# Nanobody design against the twin-arginine leader-binding protein DmsD

Target, DmsD from an uncultured Clostridium species: MEEREFLQAFMEYRCGIYYWLKNLYISEPTKEQLIEIINTCREQKLDNTIPVCEGEFVNFFKGIDKRSINKLHKEIKVEYARLFLGPKHVPAPPFESVYRTKTRHMFGETTTEVRKLYKNAGLKIEAKDNLPDDFIGYELEFMYYLSFEALRALNEGDEVVLDKVIKYQYHFIKEHLNTWIKDFTKDIFENTTMEYFKVVANLTNEFIKDDYNNIENLI

Starting nanobody, numbered sequentially rather than by an antibody scheme: QVQLQESGGGLVQAGGSLRVSCAASGRTVSSLIIAWFRQAPGKEREFLAAMYNGGFTYYGDSVRGRFTISRDYAKNSVDLQLDGLRPEDTAVYYCAARTKGRGSTSADDYDYWGQGTQVTVSS

All structures and binding effects described here were computed, and none has been tested by experiment.

## CDR2 and CDR3 at the target's N-terminal helix

The first candidate combined Y52S in CDR2 with K100S in CDR3 and was a far poorer predicted binder than the starting design, which remained the reference. Binder Tyr52 had packed against target Phe6, Phe10 and Asn214, whereas binder Lys100 only grazed target Asn217. The double mutant could not be placed reliably on the target. Loss of the aromatic ring seemed the likelier cause, although the two mutations were not separated.

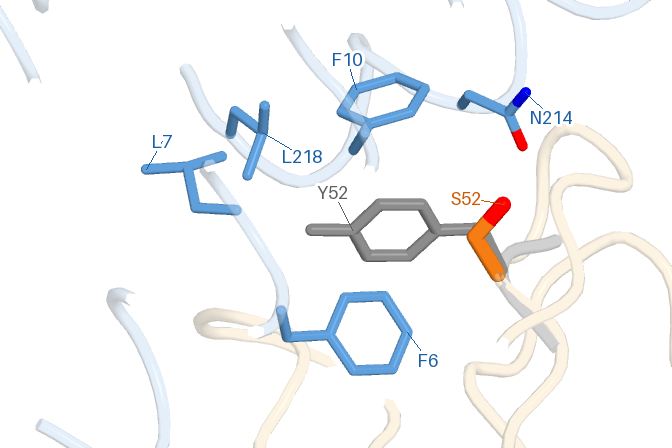
Y52S overlaid on the reference pose, with the old side chain in gray, the new one in orange, and target residues including Phe6, Phe10 and Asn214 in blue. These views use one predicted model apiece and draw its polar contacts as dashes; the text goes by what most predictions agree on, which may be fewer bonds.

The predicted effect of R98K, in CDR3, was about neutral, and the mutation was not kept. Arginine had formed a salt bridge with target Glu3, while lysine found no lasting partner. Binder Ile33 also lost its packing on target Asn217, but binder Asp109 no longer lay near the like-charged Glu3. That relief from repulsion may have offset the losses.

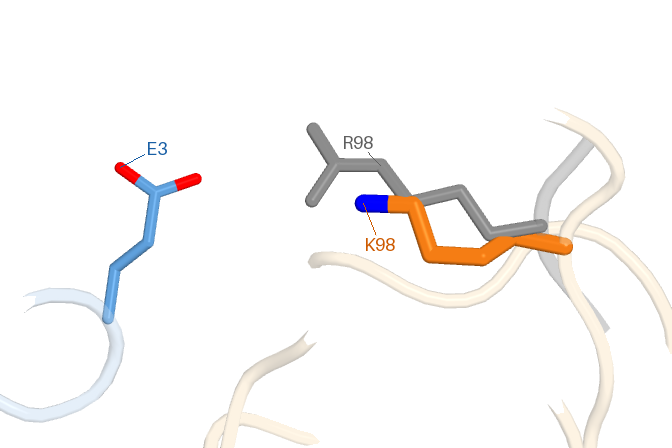
R98K beside target Glu3.

R102V, further along CDR3, gave a much poorer predicted binder. The arginine had lain against target Glu3, Leu7 and Leu218 and formed salt bridges with target Glu159 and Asp163. With valine, no dependable binding pose emerged. A short, uncharged side chain presumably could not replace one that both covered hydrophobic surface and reached an acidic patch.

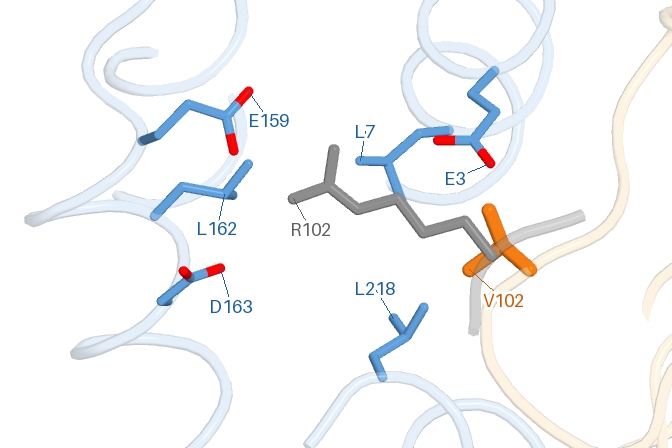
R102V overlaid on the reference pose, among target Glu3, Leu7, Glu159, Asp163 and Leu218.

Next door, G103N had a strongly negative predicted effect. Binder Gly103 had only brushed target Glu3 and Phe6, so lost contacts did not explain why the mutant's placement became uncertain. The loop may have needed a backbone conformation that glycine adopts easily, or lacked room for a side chain.

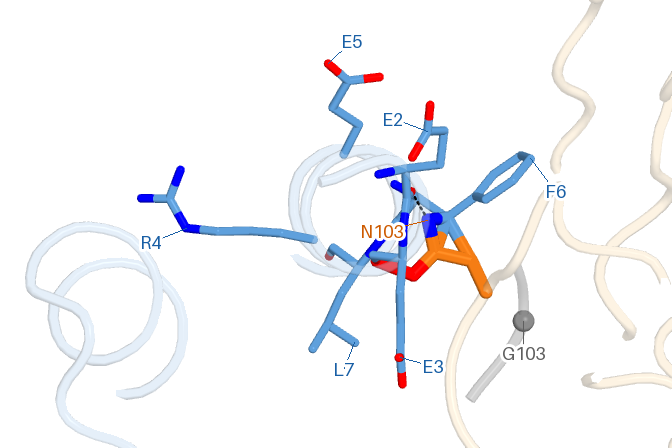
G103N alongside the target stretch from Glu2 to Leu7.

Back in CDR2, Y52I made a poorer predicted binder. The tyrosine's packing on target Phe6, Phe10 and Asn214 gave way to an ill-defined complex. Isoleucine is hydrophobic, but its branched shape was probably a weak substitute for a flat ring against the target's phenylalanines.

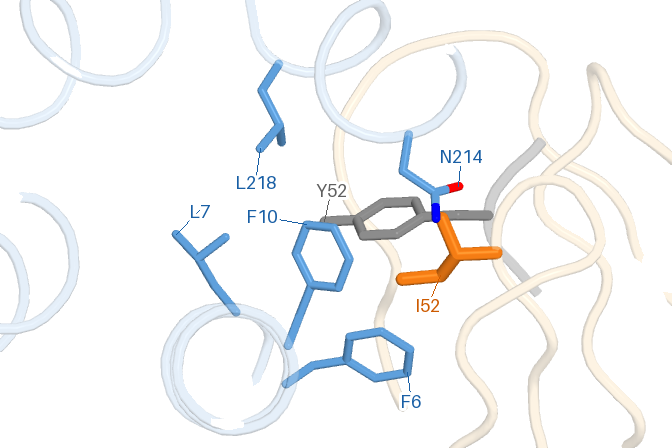
Y52I near target Phe6, Phe10 and Asn214.

## CDR1 and the CDR2 face

A candidate carrying S31D and I34T, both in CDR1, was a better predicted binder and became the reference. Neither position held a steady contact with the target before or after, so the contacts did not explain the gain. An indirect effect on loop shape was possible, and neither mutation could be credited alone.

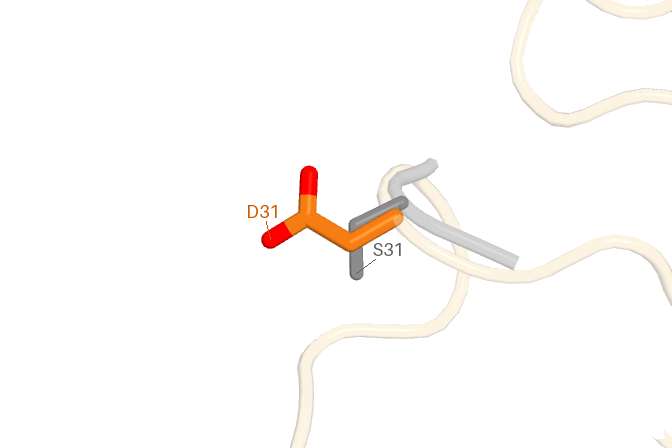
S31D, with no target residue close enough to be drawn.

Against this new reference, the predicted effect of Y52N was strongly negative. Tyrosine had rested on target Phe6, Phe10 and Asn214, and the asparagine variant had no trustworthy pose. A small polar amide likely left the target's aromatic surface uncovered, which would fit the milder penalty seen earlier with isoleucine.

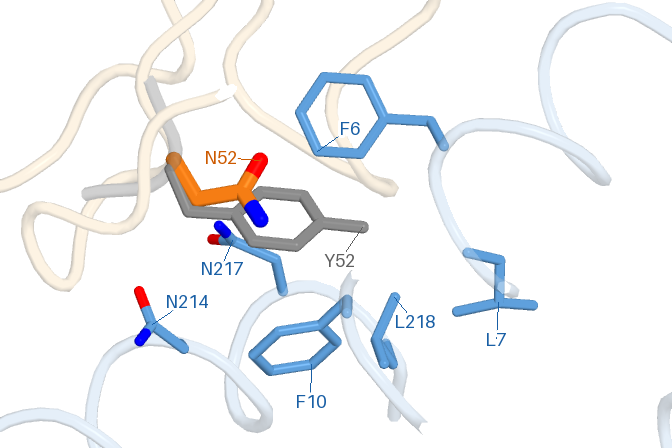
Y52N overlaid on the reference pose, near target Phe6, Phe10, Asn214 and Asn217.

T57I in CDR2 produced a poorer predicted binder. In the reference, binder Thr57 hydrogen-bonded to the backbone of Asn48, in a target loop. Isoleucine keeps threonine's branching but has no hydroxyl, and it made no persistent contact, suggesting that the polar group was the useful part.

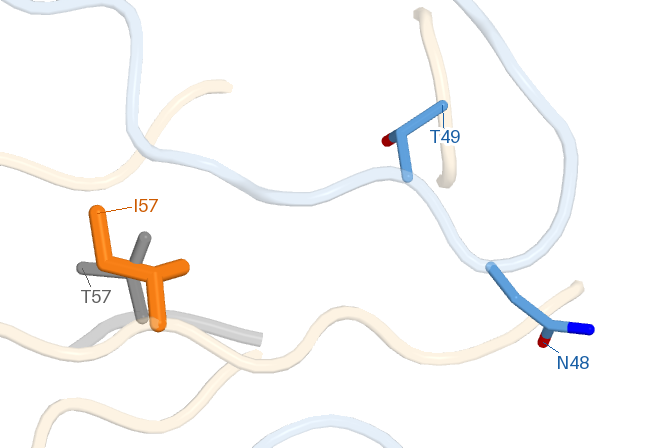
T57I beside target Asn48 and Thr49.

For the neighboring mutation F56M, the predicted effect was large and negative. Binder Phe56 had nestled against target Phe6, Ala9, Phe10 and Tyr13, which line one face of a helix. Methionine left the complex without a clear arrangement. Hydrophobicity alone was apparently not enough, and a broad, rigid ring probably suited this surface better than a flexible chain.

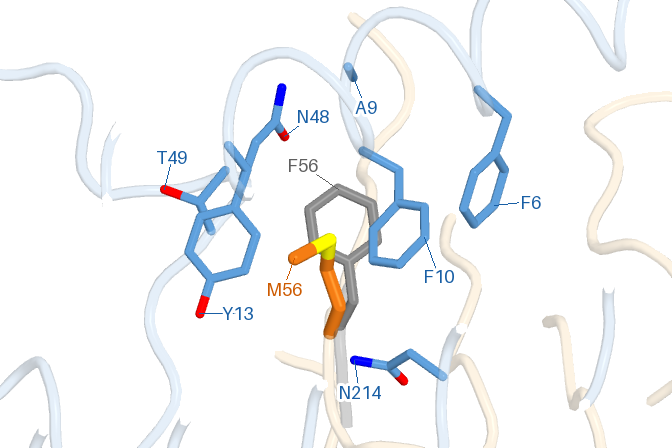
F56M overlaid on the reference pose, against target Phe6, Ala9, Phe10 and Tyr13.

Pairing Y58K in CDR2 with G101V in CDR3 yielded a far poorer predicted binder. Binder Tyr58 had packed on target Phe6 and Ala9, and binder Gly101 had shared a backbone-to-backbone hydrogen bond with target Asn217. No reliable pose was found for the mutant. Lysine may have spoiled the packing, or valine may have distorted the loop, but their contributions could not be told apart.

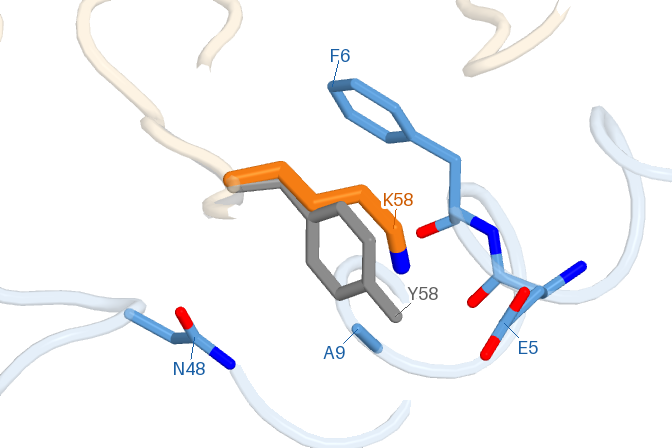
Y58K overlaid on the reference pose, near target Glu5, Phe6, Ala9 and Asn48.

## Around target Asn214 and Asn217

With I33N in CDR1, the nanobody was a far better predicted binder, and this candidate became the reference. Isoleucine had simply leaned on target Asn217, whereas asparagine hydrogen-bonded to it. An amide plausibly suited this polar helix residue better than a hydrocarbon did. Binder Tyr52 and Lys100 also gained packing on Asn217, and the salt bridge to target Glu3 passed from binder Arg98 to Arg102, so the benefit may have extended beyond the new bond.

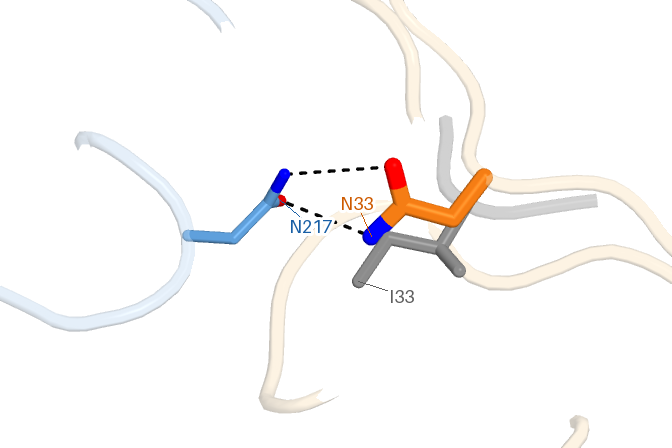
I33N beside target Asn217.

Y52I was then tried in this background, and its predicted effect was again negative. Isoleucine kept contact with target Phe6 and Phe10 but lost the tyrosine's packing on target Asn214 and Asn217, and the pose shifted. Binder Asn33 switched its hydrogen bond from Asn217 to Asn214, while binder Asn53 and Gly54 lost theirs to Asn217 and Asn214, respectively. Tyrosine therefore appeared to span the target's aromatic and polar patches, keeping the surrounding hydrogen bonds aligned.

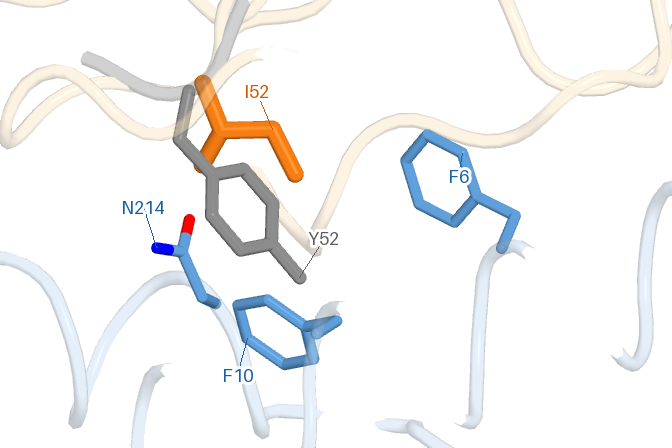
Y52I with the earlier binder overlaid on the new pose, near target Phe6, Phe10 and Asn214.

## CDR3 beside target Glu2, Glu3 and Phe6

S106T left predicted binding essentially unchanged and was not carried forward. Serine and threonine each made only glancing contact with target Glu2, so the added methyl group seemed to have little to engage or disturb.

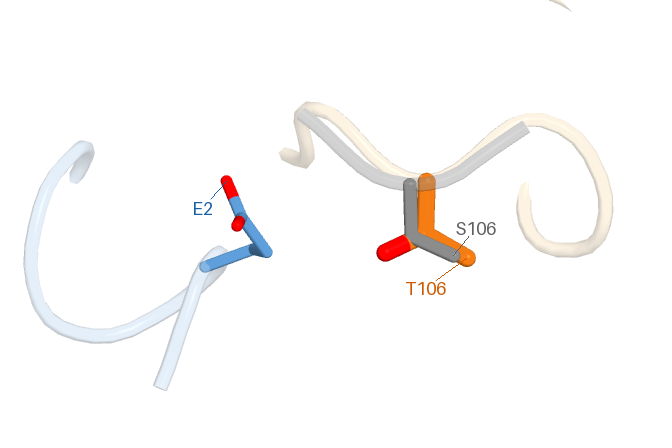
S106T beside target Glu2.

The predicted effect of S104A was positive, making this candidate the reference. Serine had merely skimmed target Glu2, Glu3 and Phe6, while alanine packed on Phe6 and hydrogen-bonded to Glu3 through its backbone. Elsewhere, binder Asn53 gained packing on target Asn213, binder Gly101 gained a backbone hydrogen bond to target Asn217, and binder Lys100 moved from Asn217 to target Glu216. Binder Arg102 let go of Glu3. Removing a hydroxyl beside the target's phenylalanine may have helped the loop settle.

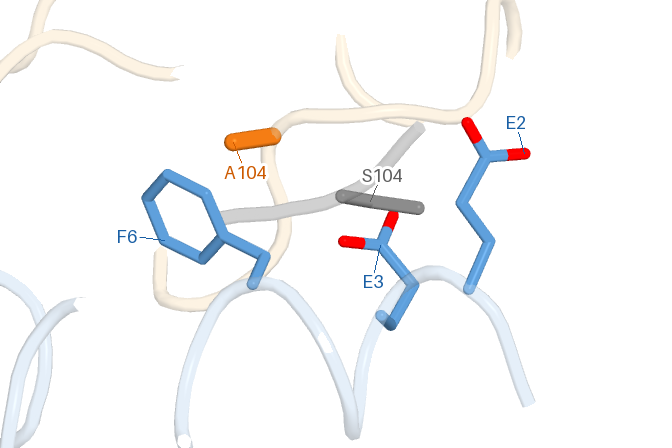
S104A near target Glu2, Glu3 and Phe6.

Trimming the same position with A104G was roughly neutral for predicted binding, and alanine stayed. Glycine scarcely reached target Phe6, and binder Thr105 lost its hydrogen bonds to target Glu3. In exchange, binder Arg102 regained its salt bridge to Glu3, and binder Lys100 returned to target Asn217 and bonded to the backbone of target Ile219. Alanine's advantage over serine may thus have owed more to shedding the hydroxyl than to methyl packing.

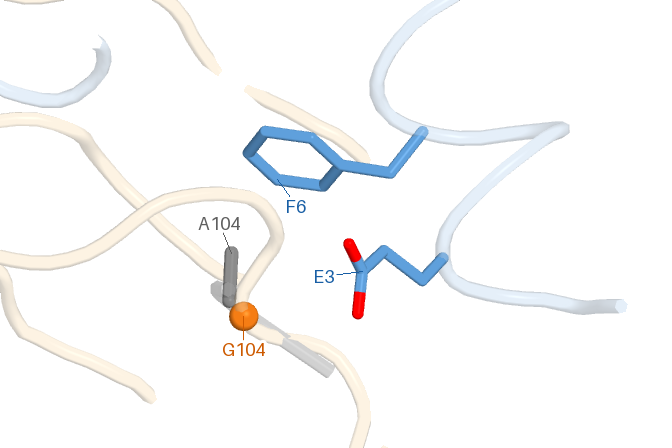
A104G near target Glu3 and Phe6.

## The CDR2 tyrosines and the CDR3 contact with target Glu159

Together, Y52L and Y59D made a much poorer predicted binder. Binder Tyr52 had covered target Phe6, Phe10, Asn214 and Asn217, while binder Tyr59 lightly touched target Asn48. The mutant was modeled in a different pose, with its Leu52 against target Glu141 and its Asp59 in a salt bridge with target Lys124. The result matched the other losses of Tyr52, although the added negative charge could also have contributed.

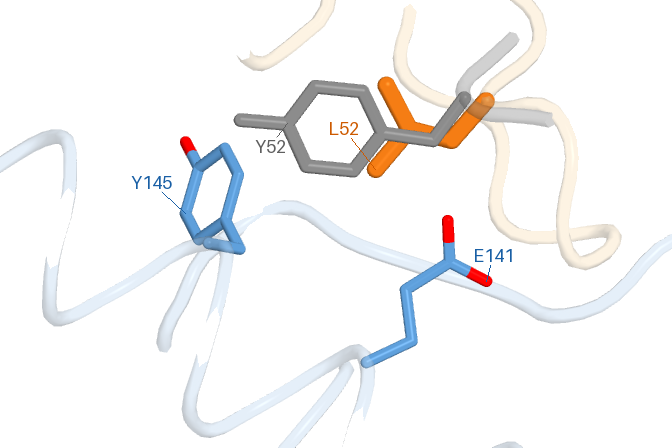
Y52L with the earlier binder overlaid on the new pose, near target Glu141 and Tyr145.

R102K had a strongly negative predicted effect. Lysine preserved the backbone hydrogen bond with target Asn217, but it packed on target Leu218 instead of Leu7 and lacked arginine's salt bridge to target Glu159. Binder Ser106 also lost a backbone hydrogen bond to target Glu3, and binder Asp61 came near the like-charged target Glu5. Taken with the valine result, this suggested that the site needed arginine's reach and broad guanidinium group, beyond a positive charge alone.

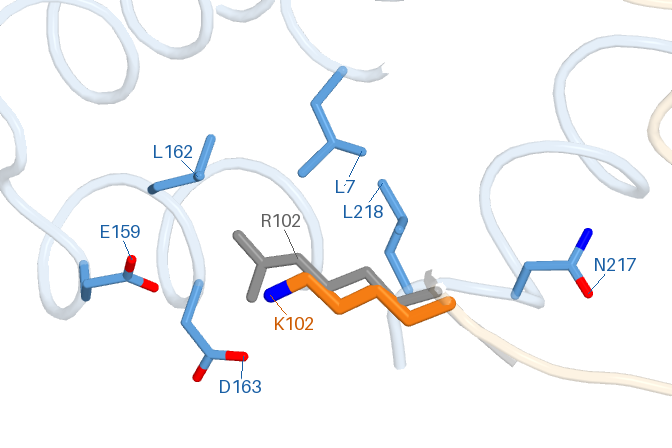
R102K among target Leu7, Glu159, Asp163, Asn217 and Leu218.

## The interface as a whole

The best design carried S31D, I33N, I34T and S104A. It was a far better predicted binder than the starting nanobody, and its interface was modeled with confidence.

Final sequence: QVQLQESGGGLVQAGGSLRVSCAASGRTVSDLNTAWFRQAPGKEREFLAAMYNGGFTYYGDSVRGRFTISRDYAKNSVDLQLDGLRPEDTAVYYCAARTKGRGATSADDYDYWGQGTQVTVSS

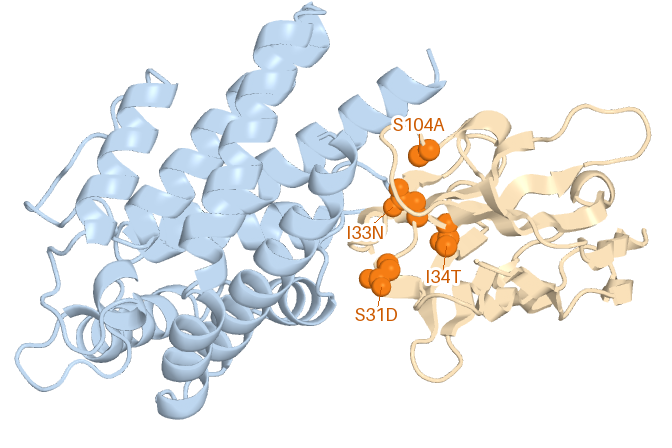
The final complex, with the target in pale blue, the binder in pale orange, and the side chains changed by S31D, I33N, I34T and S104A as orange spheres.

The predictions favored an aromatic CDR2 face, with binder Tyr52, Phe56 and Tyr58 covering the target helix around Phe6, Ala9, Phe10 and Tyr13. The evidence for a ring was direct at positions 52 and 56, while Tyr58 was changed only as part of a pair. Polar target residues were best met by hydrogen-bonding partners: asparagine at binder positions 33 and 53 for target Asn217, the backbone of binder Gly54 and Gly55 for target Asn214, and binder Thr57 near the target's Asn48 loop.

In CDR3, the models preferred arginine at 102 to reach target Glu159, glycine at 103, and alanine or glycine at 104, while tolerating conservative changes at 98 and 106. They argued against aliphatic or small polar replacements for binder Tyr52, methionine at 56, isoleucine at 33 or 57, added bulk at 103, and replacing binder Arg102, even with lysine.